Reading a binder against a Brevundimonas response regulator, one mutation at a time

The target is a response regulator from Brevundimonas, and the sequence shown may be only one domain of it. Response regulators are bacterial signalling proteins, typically switched by phosphorylation of an aspartate.

Target sequence: MDLTTLPLTTSSAERWAGPCDGTSRRAELPWSLDVLAVDDDAADTALIMEILRRHPRVRDVISSLTPEDALYRLAKRGFHPNLVLLDLNMPKVNGFTFLKALRQVPWLRRTPVVMLTTSRHPHDLERAHETDIMRYMVKPDSFDEMELRINGVIRQLVVRS

The binder is a minibinder, a small helical protein of 63 residues.

Starting binder sequence: SFIRSLRNRLRAFIRAEDPDPEGILFLKIMLRVFVREAMRNAGASEEEIDAYLDSGDFARFLQ

Predicted structure:
């Protein structure tokens, strides 16, 4: 069943979009995504960035090919992502350890993290169930499927907000 | 090394003309977590790790 047919019971989005004569810009919506993508594969990173920059909910997106660069960008004033896409299999730094570190930071404790990785290993899947992540996603083979999955994550964030 | 890179970043943040307390705290938290993991991987007990992370040597490492 398509949930878009549900009765309009929320008042904030509808009133906000209502008869205020359109002086409000859509770029000023109550929330938009600032995304950090951490993935050592440059080709995967390029695809992810293309999908994210095209999405109307995404205000800013930064990619890091290394965990060092990701941590440096997170340390800098003015960038506080509200979604992190994190690869599990990075050289020298386990993605679960990286997430564990992020969760020690007070202002990142509740930030949604999605694992987006090639790993199908059962122990990684089992560990993910015990880890504070929004979703574990195995990287698909095609741009179209990757776009569908990333759009699904963003839809889920809209419902939860 | 990864830890050395983070330490160099921390020192740069501390010595900046306009130090950013949030960035400094972030990097200290990262170093504490990653040093703990490195010590575990080297076979240290949790008691040995806690003793080091609470030590003056580690406090100096973060400066």
């Amino acid at each position: 069943m398509d949930l878009t047919t549900l009765p309009l019971t929320t008042s904030s989005a509808e009133r906000w979009a209502g008869p205020c004569d359109g002086t409000s810009r859509r770029a000023e919506l109550p929330w938009s995504l600032d995304v950090l993508a951490v993935d050592d594969d440059a080709a995967d990173t390029a695809l992810i960035m293309e999908i994210l920059r095209r999405h109307p909910r995404v205000r800013d997106v930064i990619s890091s090919l290394t965990p060092e660069d990701a941590l440096y960008r997170l340390a800098k004033r003015g960038f506080h992502p509200n979604l992190v896409l994190l690869d599990l299999n990075m050289p020298k730094v386990n993605g679960f350890t990286f997430l564990k570190a992020l969760r020690q930071v007070p202002w990142l404790r509740r930030t949604p993290v999605v694992m987006l990785t090639t790993s199908r290993h059962p122990h990684d899947l089992e560990r993910a169930h015990e880890t504070d992540i929004m979703r574990y996603m195995v990287k698909p083979d095609s741009f179209d499927e990757m776009e569908l999955r990333i759009n699904g994550v963003i839809r889920q964030l809209v419902v939860r907000s | 090394s990864f830890i050395r890179s983070l330490r160099n970043r921390l020192r740069a943040f501390i010595r900046a003309e306009d130090p950013d307390p949030e960035g400094i705290l972030f990097l200290k938290i990262m170093l504490r977590v990653f040093v703990r993991e490195a010590m575990r991987n080297a076979g240290a007990s949790e008691e040995e790790i806690d003793a080091y992370l609470d030590s003056g040597d580690f406090a100096r490492f973060l400066q």

The site on the target combines a greasy surface with a charged rim. Leu71, Leu74, Ala75, Ala101 and Leu102 lie in helices and offer nonpolar surface, with Tyr72 and Phe98 adding aromatic rings. Val93, Val105 and Trp107 extend this surface through loops. Arg77, in a loop, and Lys100, in a helix, supply positive charge.

The binder meets this site with its first two helices and the loop between them. In helix 1, Phe2, Leu6, Arg9 and Phe13 face the target. In the loop, Asp18 and Asp20 form salt bridges with target Arg77. In helix 2, Phe26, Met30, Val33 and Phe34 cover the greasy surface, Glu22 and Leu25 lie against Trp107, and Glu37 pairs with Lys100. Binder Arg40 sits close to Lys100, which has the same charge.

Both the structures and the changes in binding described here come from computer prediction; none was measured in the lab. Each variant is compared with the running best, which at first is the starting design.

1. The first variant has tyrosine in place of Phe13, in helix 1. This mutation is predicted to be severely harmful, so the starting design stays the running best. Phe13 rests against target Tyr72, Ala75 and Lys76. Tyr13 keeps Tyr72 and Lys76, and its side chain hydrogen-bonds to the backbone of Ala75. Several contacts shift elsewhere, including the loss of Leu25 against Trp107. One likely reason is that the added hydroxyl brings polarity to a spot that suits a plain ring.

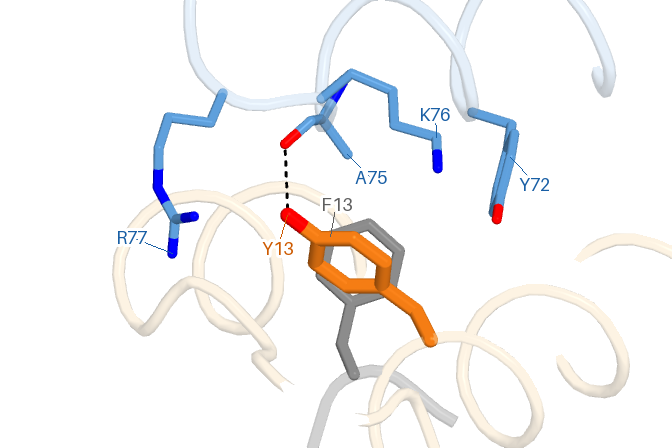
Tyrosine in place of binder Phe13 (old side chain gray, new one orange), with target Tyr72, Ala75, Lys76 and Arg77 in blue. Each close-up shows one of several predicted models, with close polar atoms joined by dashes; the text follows the consensus of the predictions, so the two can differ.

2. Next comes glutamate in place of Asp20, in the loop. It underperforms in silico by a wide margin and is not kept. Asp20 lies against target Arg77 and forms a salt bridge with it; for Glu20, the model finds no placement it can trust. The charge is unchanged, so the extra length of the side chain is the likelier problem.

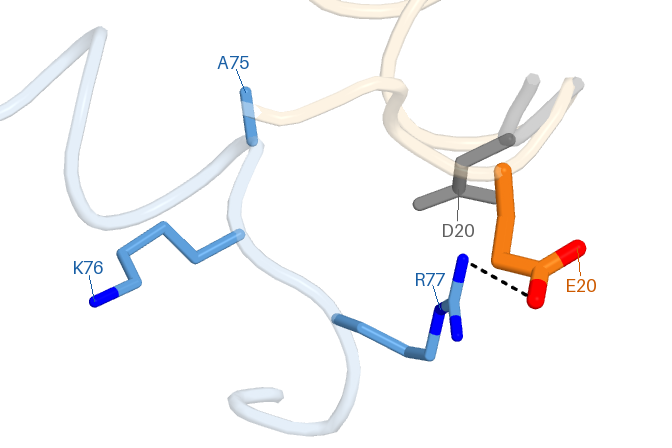
Glutamate in place of binder Asp20, near target Ala75, Lys76 and Arg77.

3. This variant carries tryptophan in place of Glu22, in helix 2. The mutation is predicted to be strongly harmful, and the running best is unchanged. Glu22 touches target Trp107, and so does Trp22. The listed contacts therefore do not explain the drop, though the much larger side chain may fit poorly.

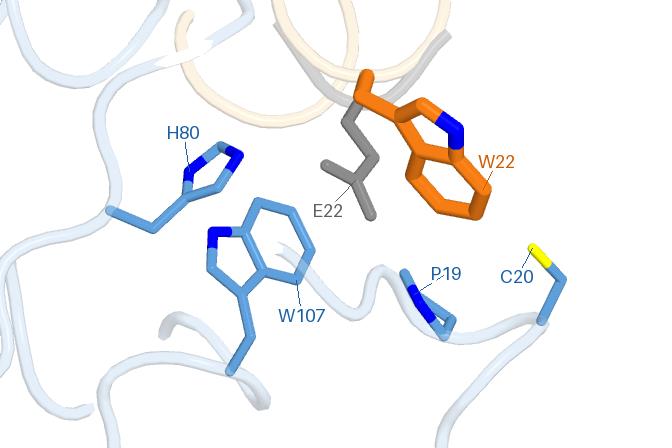
Tryptophan in place of binder Glu22, with target Pro19, Cys20, His80 and Trp107.

4. Three mutations in helix 2 arrive together: aspartate in place of Pro21, glutamine in place of Glu22 and serine in place of Leu27. Together they are predicted to be very harmful, and none is carried forward. Pro21 had no steady partner, Glu22 met target Trp107, and Leu27 met Ala75. The variant has no reliable predicted pose, so its new contacts cannot be read. Serine gives up nonpolar surface beside Ala75, which may contribute, but the three effects cannot be separated.

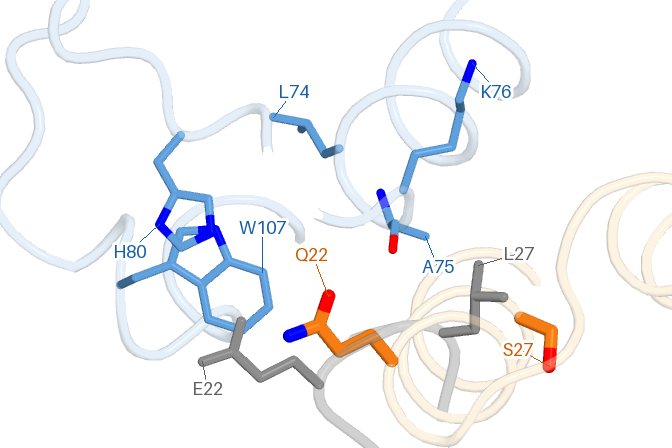
Glutamine in place of binder Glu22 and serine in place of Leu27, with target Leu74, Ala75, Lys76, His80 and Trp107.

5. Another triple variant puts tryptophan in place of Phe2 in helix 1, with proline in place of Gly23 and glutamate in place of Leu27 in helix 2. It falls far below the running best in silico and is set aside. Phe2 covers target Pro67, Glu68, Leu71 and Val93, Leu27 rests on Ala75, and Gly23 only grazes Ala75. No dependable pose emerges for the variant. A charged Glu27 beside nonpolar Ala75 is one plausible cost, but the blame cannot be assigned to a single mutation.

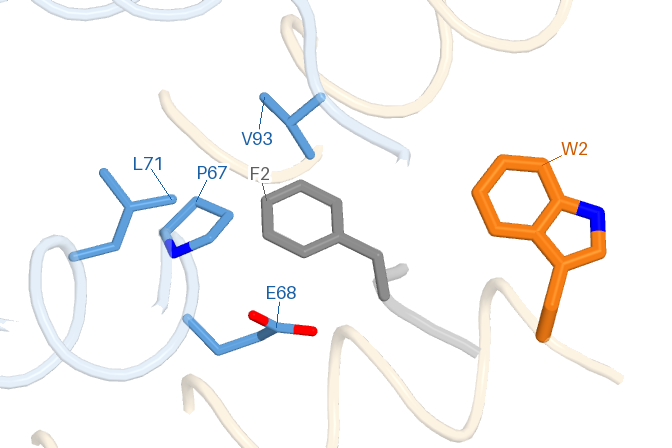
Tryptophan in place of binder Phe2, laid onto the earlier design's pose, with target Pro67, Glu68, Leu71 and Val93.

6. Here tyrosine stands in place of Asp18 and tryptophan in place of Asp20, both in the loop, with aspartate in place of Arg40 in helix 2. The combination is predicted to be severely harmful, so the running best stays put. Both loop aspartates had salt bridges with target Arg77. Trp20 still lies against Arg77, while Tyr18 makes only slight contact. Asp40 removes a like charge near Lys100 but gains no steady contact. Losing both negative charges beside Arg77 probably hurts, though Asp40's share is unknown.

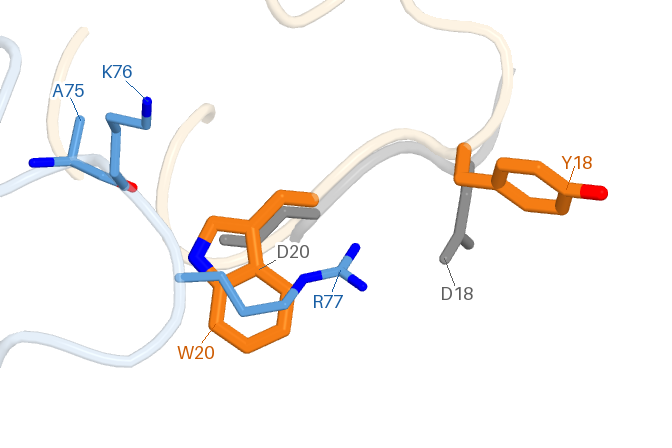
Tryptophan in place of binder Asp20 and tyrosine in place of Asp18, near target Ala75, Lys76 and Arg77.

7. Position 22 returns, now with arginine in place of Glu22. The mutation is predicted to be helpful, and this variant becomes the running best. Arg22 lies against target Trp107, just as Glu22 did, so the contact list alone does not show the gain. A plausible inference is that a long, positively charged side chain suits the face of an aromatic ring better than a negative one.

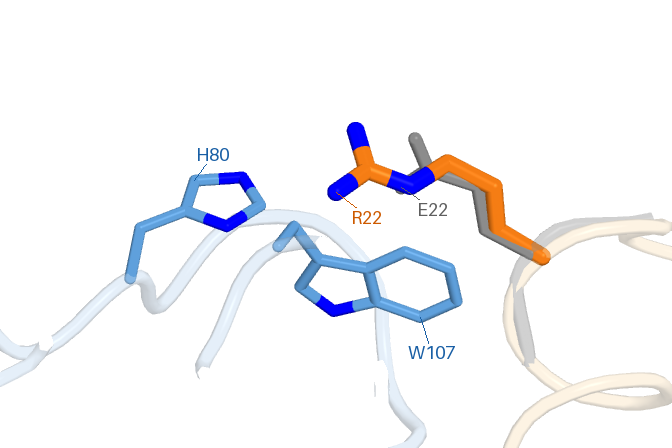
Arginine in place of binder Glu22, with target His80 and Trp107.

8. With Arg22 in place, the next variant has serine in place of Asp20. It underperforms in silico, clearly though not drastically, and is dropped. Asp20's salt bridge with target Arg77 disappears, and Ser20 scarcely reaches that residue. Phe2 also shifts, leaving Pro67, Glu68 and Leu71 for Lys92. The simplest reading is that a short, neutral side chain cannot replace the charge pairing.

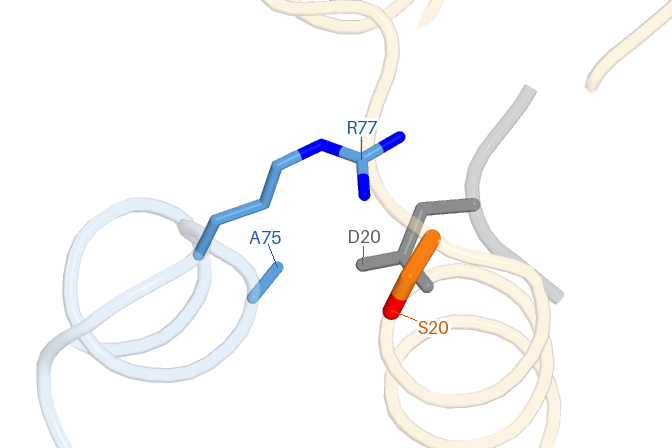
Serine in place of binder Asp20, with target Ala75 and Arg77.

9. Three mutations come together: methionine in place of Arg9 and glutamine in place of Arg15 in helix 1, and isoleucine in place of Met30 in helix 2. The set outperforms the running best in silico and replaces it. Met9 keeps Arg9's contact with target Tyr72, and position 15 has no steady contact before or after. Ile30 keeps Leu71 and Ala101 and adds Leu102. That extra nonpolar contact may help, but the gain belongs to the set, not to any one member.

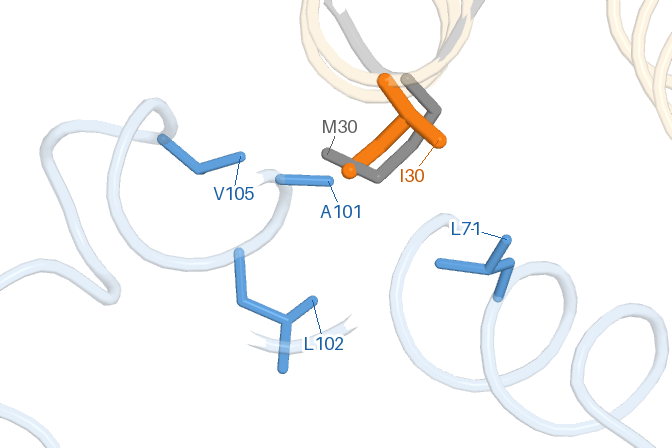
Isoleucine in place of binder Met30, with target Leu71, Ala101, Leu102 and Val105.

10. Glutamate now takes the place of Asp18, in the loop. The mutation is predicted to be harmless, with no clear gain, so the running best is retained. There, Asp18 forms a salt bridge with target Arg77 and a hydrogen bond to it through its own backbone. Glu18 has no steady contact. Asp20 remains available to Arg77, which may be why the loss costs so little.

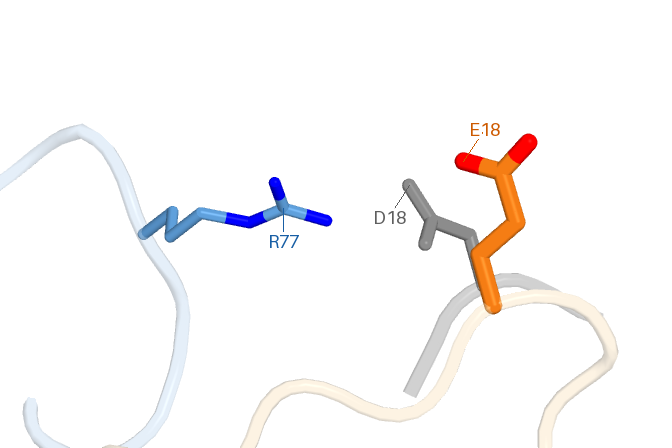
Glutamate in place of binder Asp18, with target Arg77.

11. In helix 2, tyrosine is placed in place of Phe34. It comes out level with the running best in silico and is not carried forward. Phe34 lies against target Val93, Thr97, Phe98 and Ala101. Tyr34 keeps Thr97 and Ala101, and its side chain hydrogen-bonds to the backbone of Phe98. That polar contact may offset the lost nonpolar ones.

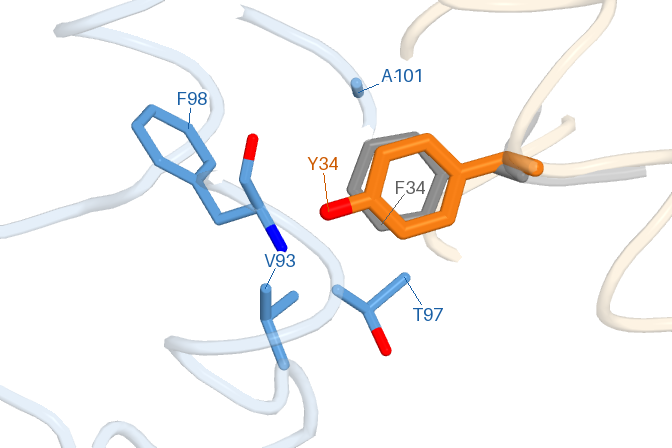
Tyrosine in place of binder Phe34, with target Val93, Thr97, Phe98 and Ala101.

12. Tryptophan in place of Phe26, in the middle of helix 2, is the next mutation. It is predicted to be very harmful, and the running best keeps Phe26. Trp26 still meets target Leu71, Leu74, Ala75, Val105 and Trp107, but loses Leu102. Nearby, Leu25 loses Trp107, Ile29 loses Val105 and Ile30 loses Leu102. The larger ring system probably crowds its neighbours.

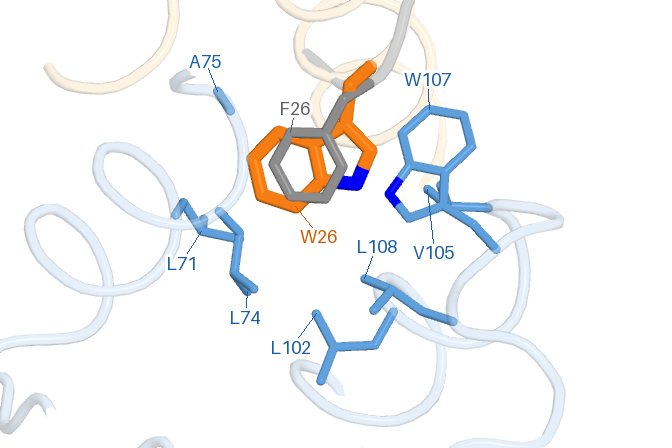
Tryptophan in place of binder Phe26, with target Leu71, Leu74, Ala75, Leu102, Val105, Trp107 and Leu108.

13. This variant has valine in place of Leu6, in helix 1. The change is predicted to be harmless, and the running best does not move. Val6 still touches target Leu71, although Ile30 loses Leu102. Both side chains are nonpolar, so the smaller one may be enough here.

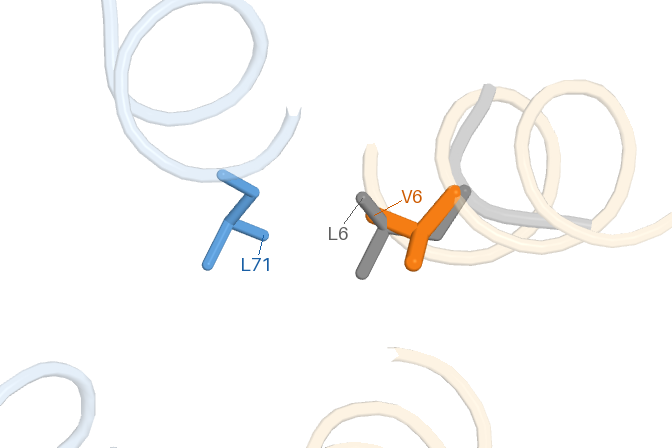
Valine in place of binder Leu6, with target Leu71.

14. Lysine goes in place of Glu37, in helix 2. In silico it neither outperforms nor underperforms the running best, which stays as it was. Glu37 rests on target Thr97 and forms a salt bridge with Lys100. Lys37 keeps Thr97 but not the salt bridge, as expected between two positive charges. That pairing seems to add little to the predicted binding.

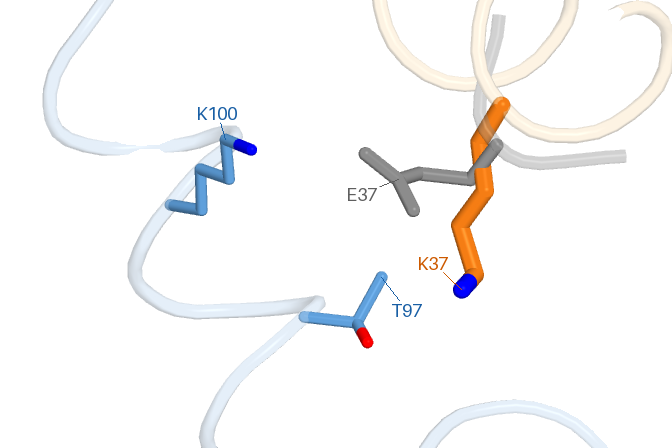
Lysine in place of binder Glu37, with target Thr97 and Lys100.

15. Three positions change at once: alanine in place of Met9, valine in place of Phe13 and valine in place of Ile30. The trio is predicted to be harmful and is not adopted. Ala9 still touches target Tyr72, but Val13 loses Tyr72, Ala75 and Lys76. Val30 keeps Ala101 while losing Leu71 and Leu102, and Phe34 picks up Leu71. Less nonpolar bulk is a reasonable explanation for the set, with no way to divide the cost.

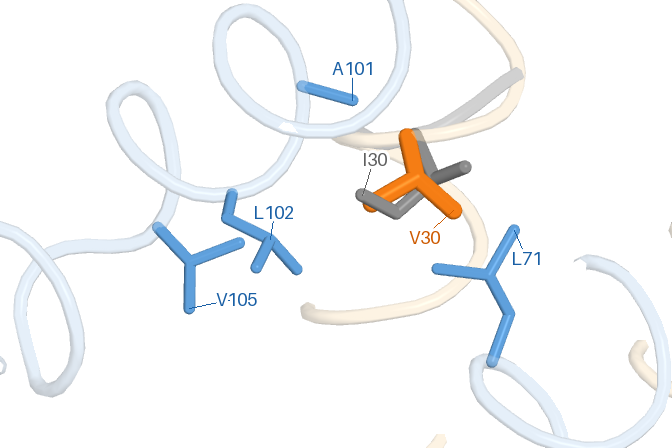
Valine in place of binder Ile30, with target Leu71, Ala101, Leu102 and Val105.

16. Asparagine in place of Asp54 tests helix 3. The mutation is predicted to be harmless, and the running best stands. Neither residue has a steady target contact, which fits the lack of effect.

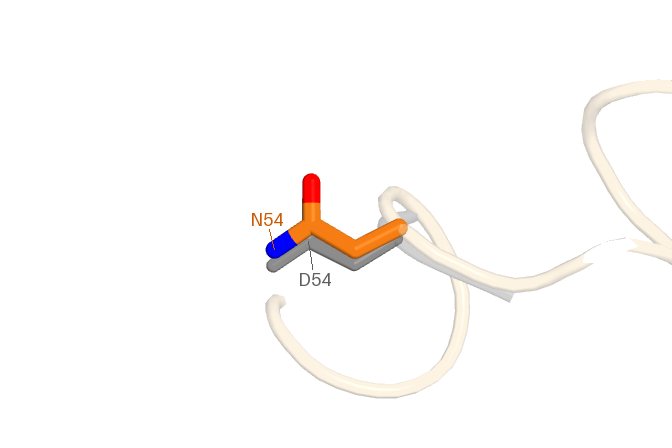
Asparagine in place of binder Asp54, with no target residue close enough to be drawn.

17. Glutamine in place of Ile14, in helix 1, follows. It performs about as well as the running best in silico and is not carried forward. Position 14 has no steady target contact with either residue. Ile30 loses Leu102, yet the prediction barely responds.

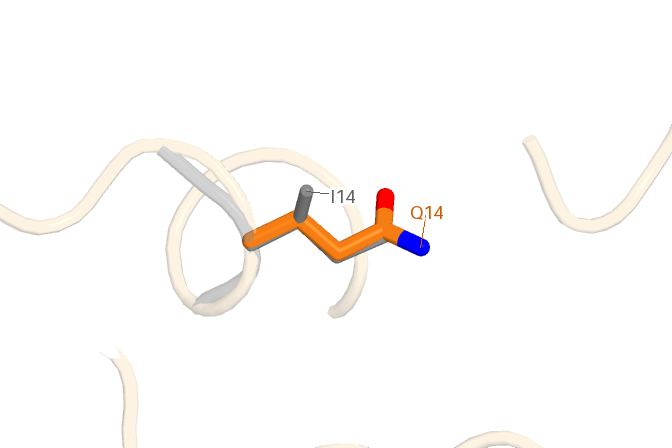
Glutamine in place of binder Ile14, with no target residue close enough to be drawn.

18. This variant combines tyrosine in place of Phe2, leucine in place of Phe13 and glutamate in place of Phe26. It is predicted to be severely harmful, and the running best is kept. The three phenylalanines together cover much of the target's greasy surface, from Pro67 to Trp107. The variant yields no trustworthy pose. A charged Glu26 amid nonpolar residues is a likely contributor, but the mutations were not tested apart.

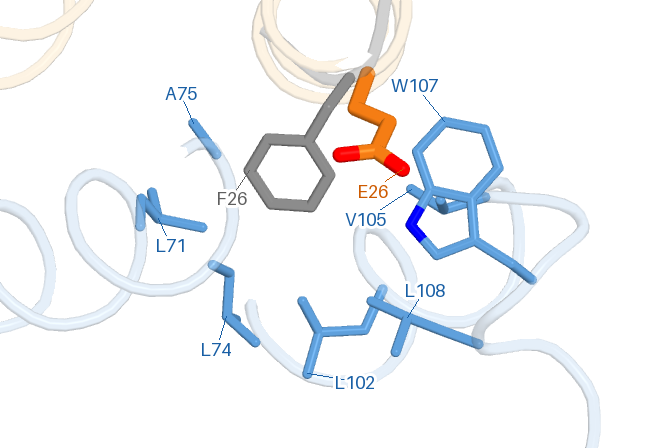
Glutamate in place of binder Phe26, laid onto the earlier design's pose, with target Leu71, Leu74, Ala75, Leu102, Val105, Trp107 and Leu108.

The best design overall is the one carrying Met9, Gln15, Arg22 and Ile30. It is predicted to be far better than the starting design, with a confidently modelled interface.

Final binder sequence: SFIRSLRNMLRAFIQAEDPDPRGILFLKIILRVFVREAMRNAGASEEEIDAYLDSGDFARFLQ

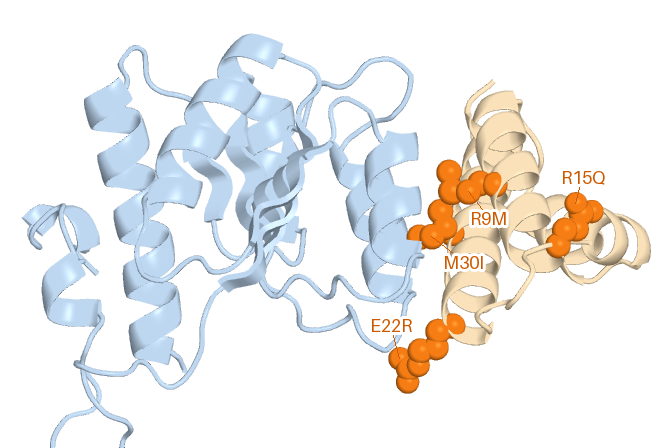
The whole final complex, with the target in pale blue, the binder in pale orange and the side chains that differ from the start as orange spheres.

What this target wants from a binder

The predictions favor a nonpolar core on helix 2. Position 26 should stay phenylalanine, since tryptophan alone is predicted to be very harmful. Position 34 needs an aromatic ring, as far as tested, and accepts phenylalanine or tyrosine. Isoleucine at position 30 belongs to a favorable set, though its own share is unproven. Leucine at 27 looks sensible beside Ala75, but its replacements were tested only in groups.

On helix 1, the predictions favor phenylalanine at 13, where even an added hydroxyl is costly. Leucine and valine there appeared only in harmful groups. Position 6 accepts leucine or valine against Leu71. Phenylalanine at 2 is a reasonable choice, with the same doubt about grouped mutations, and methionine at 9 is part of the favorable set.

At the charged rim, aspartate at 20 is the residue to protect: it pairs with Arg77, and neither longer glutamate nor neutral serine replaces it well. Position 18 is more forgiving, as glutamate is tolerated. Beside Trp107, position 22 favors arginine over glutamate and disfavors tryptophan. At 37, either glutamate or lysine is acceptable.

What to avoid, then, is extra bulk at 22 or 26, added polarity at 13, and loss or lengthening of the acid at 20. Positions 14 and 54, away from the target, tolerate the changes tried and offer little to gain. A similar contact list does not guarantee a similar prediction, so each substitution deserves its own test.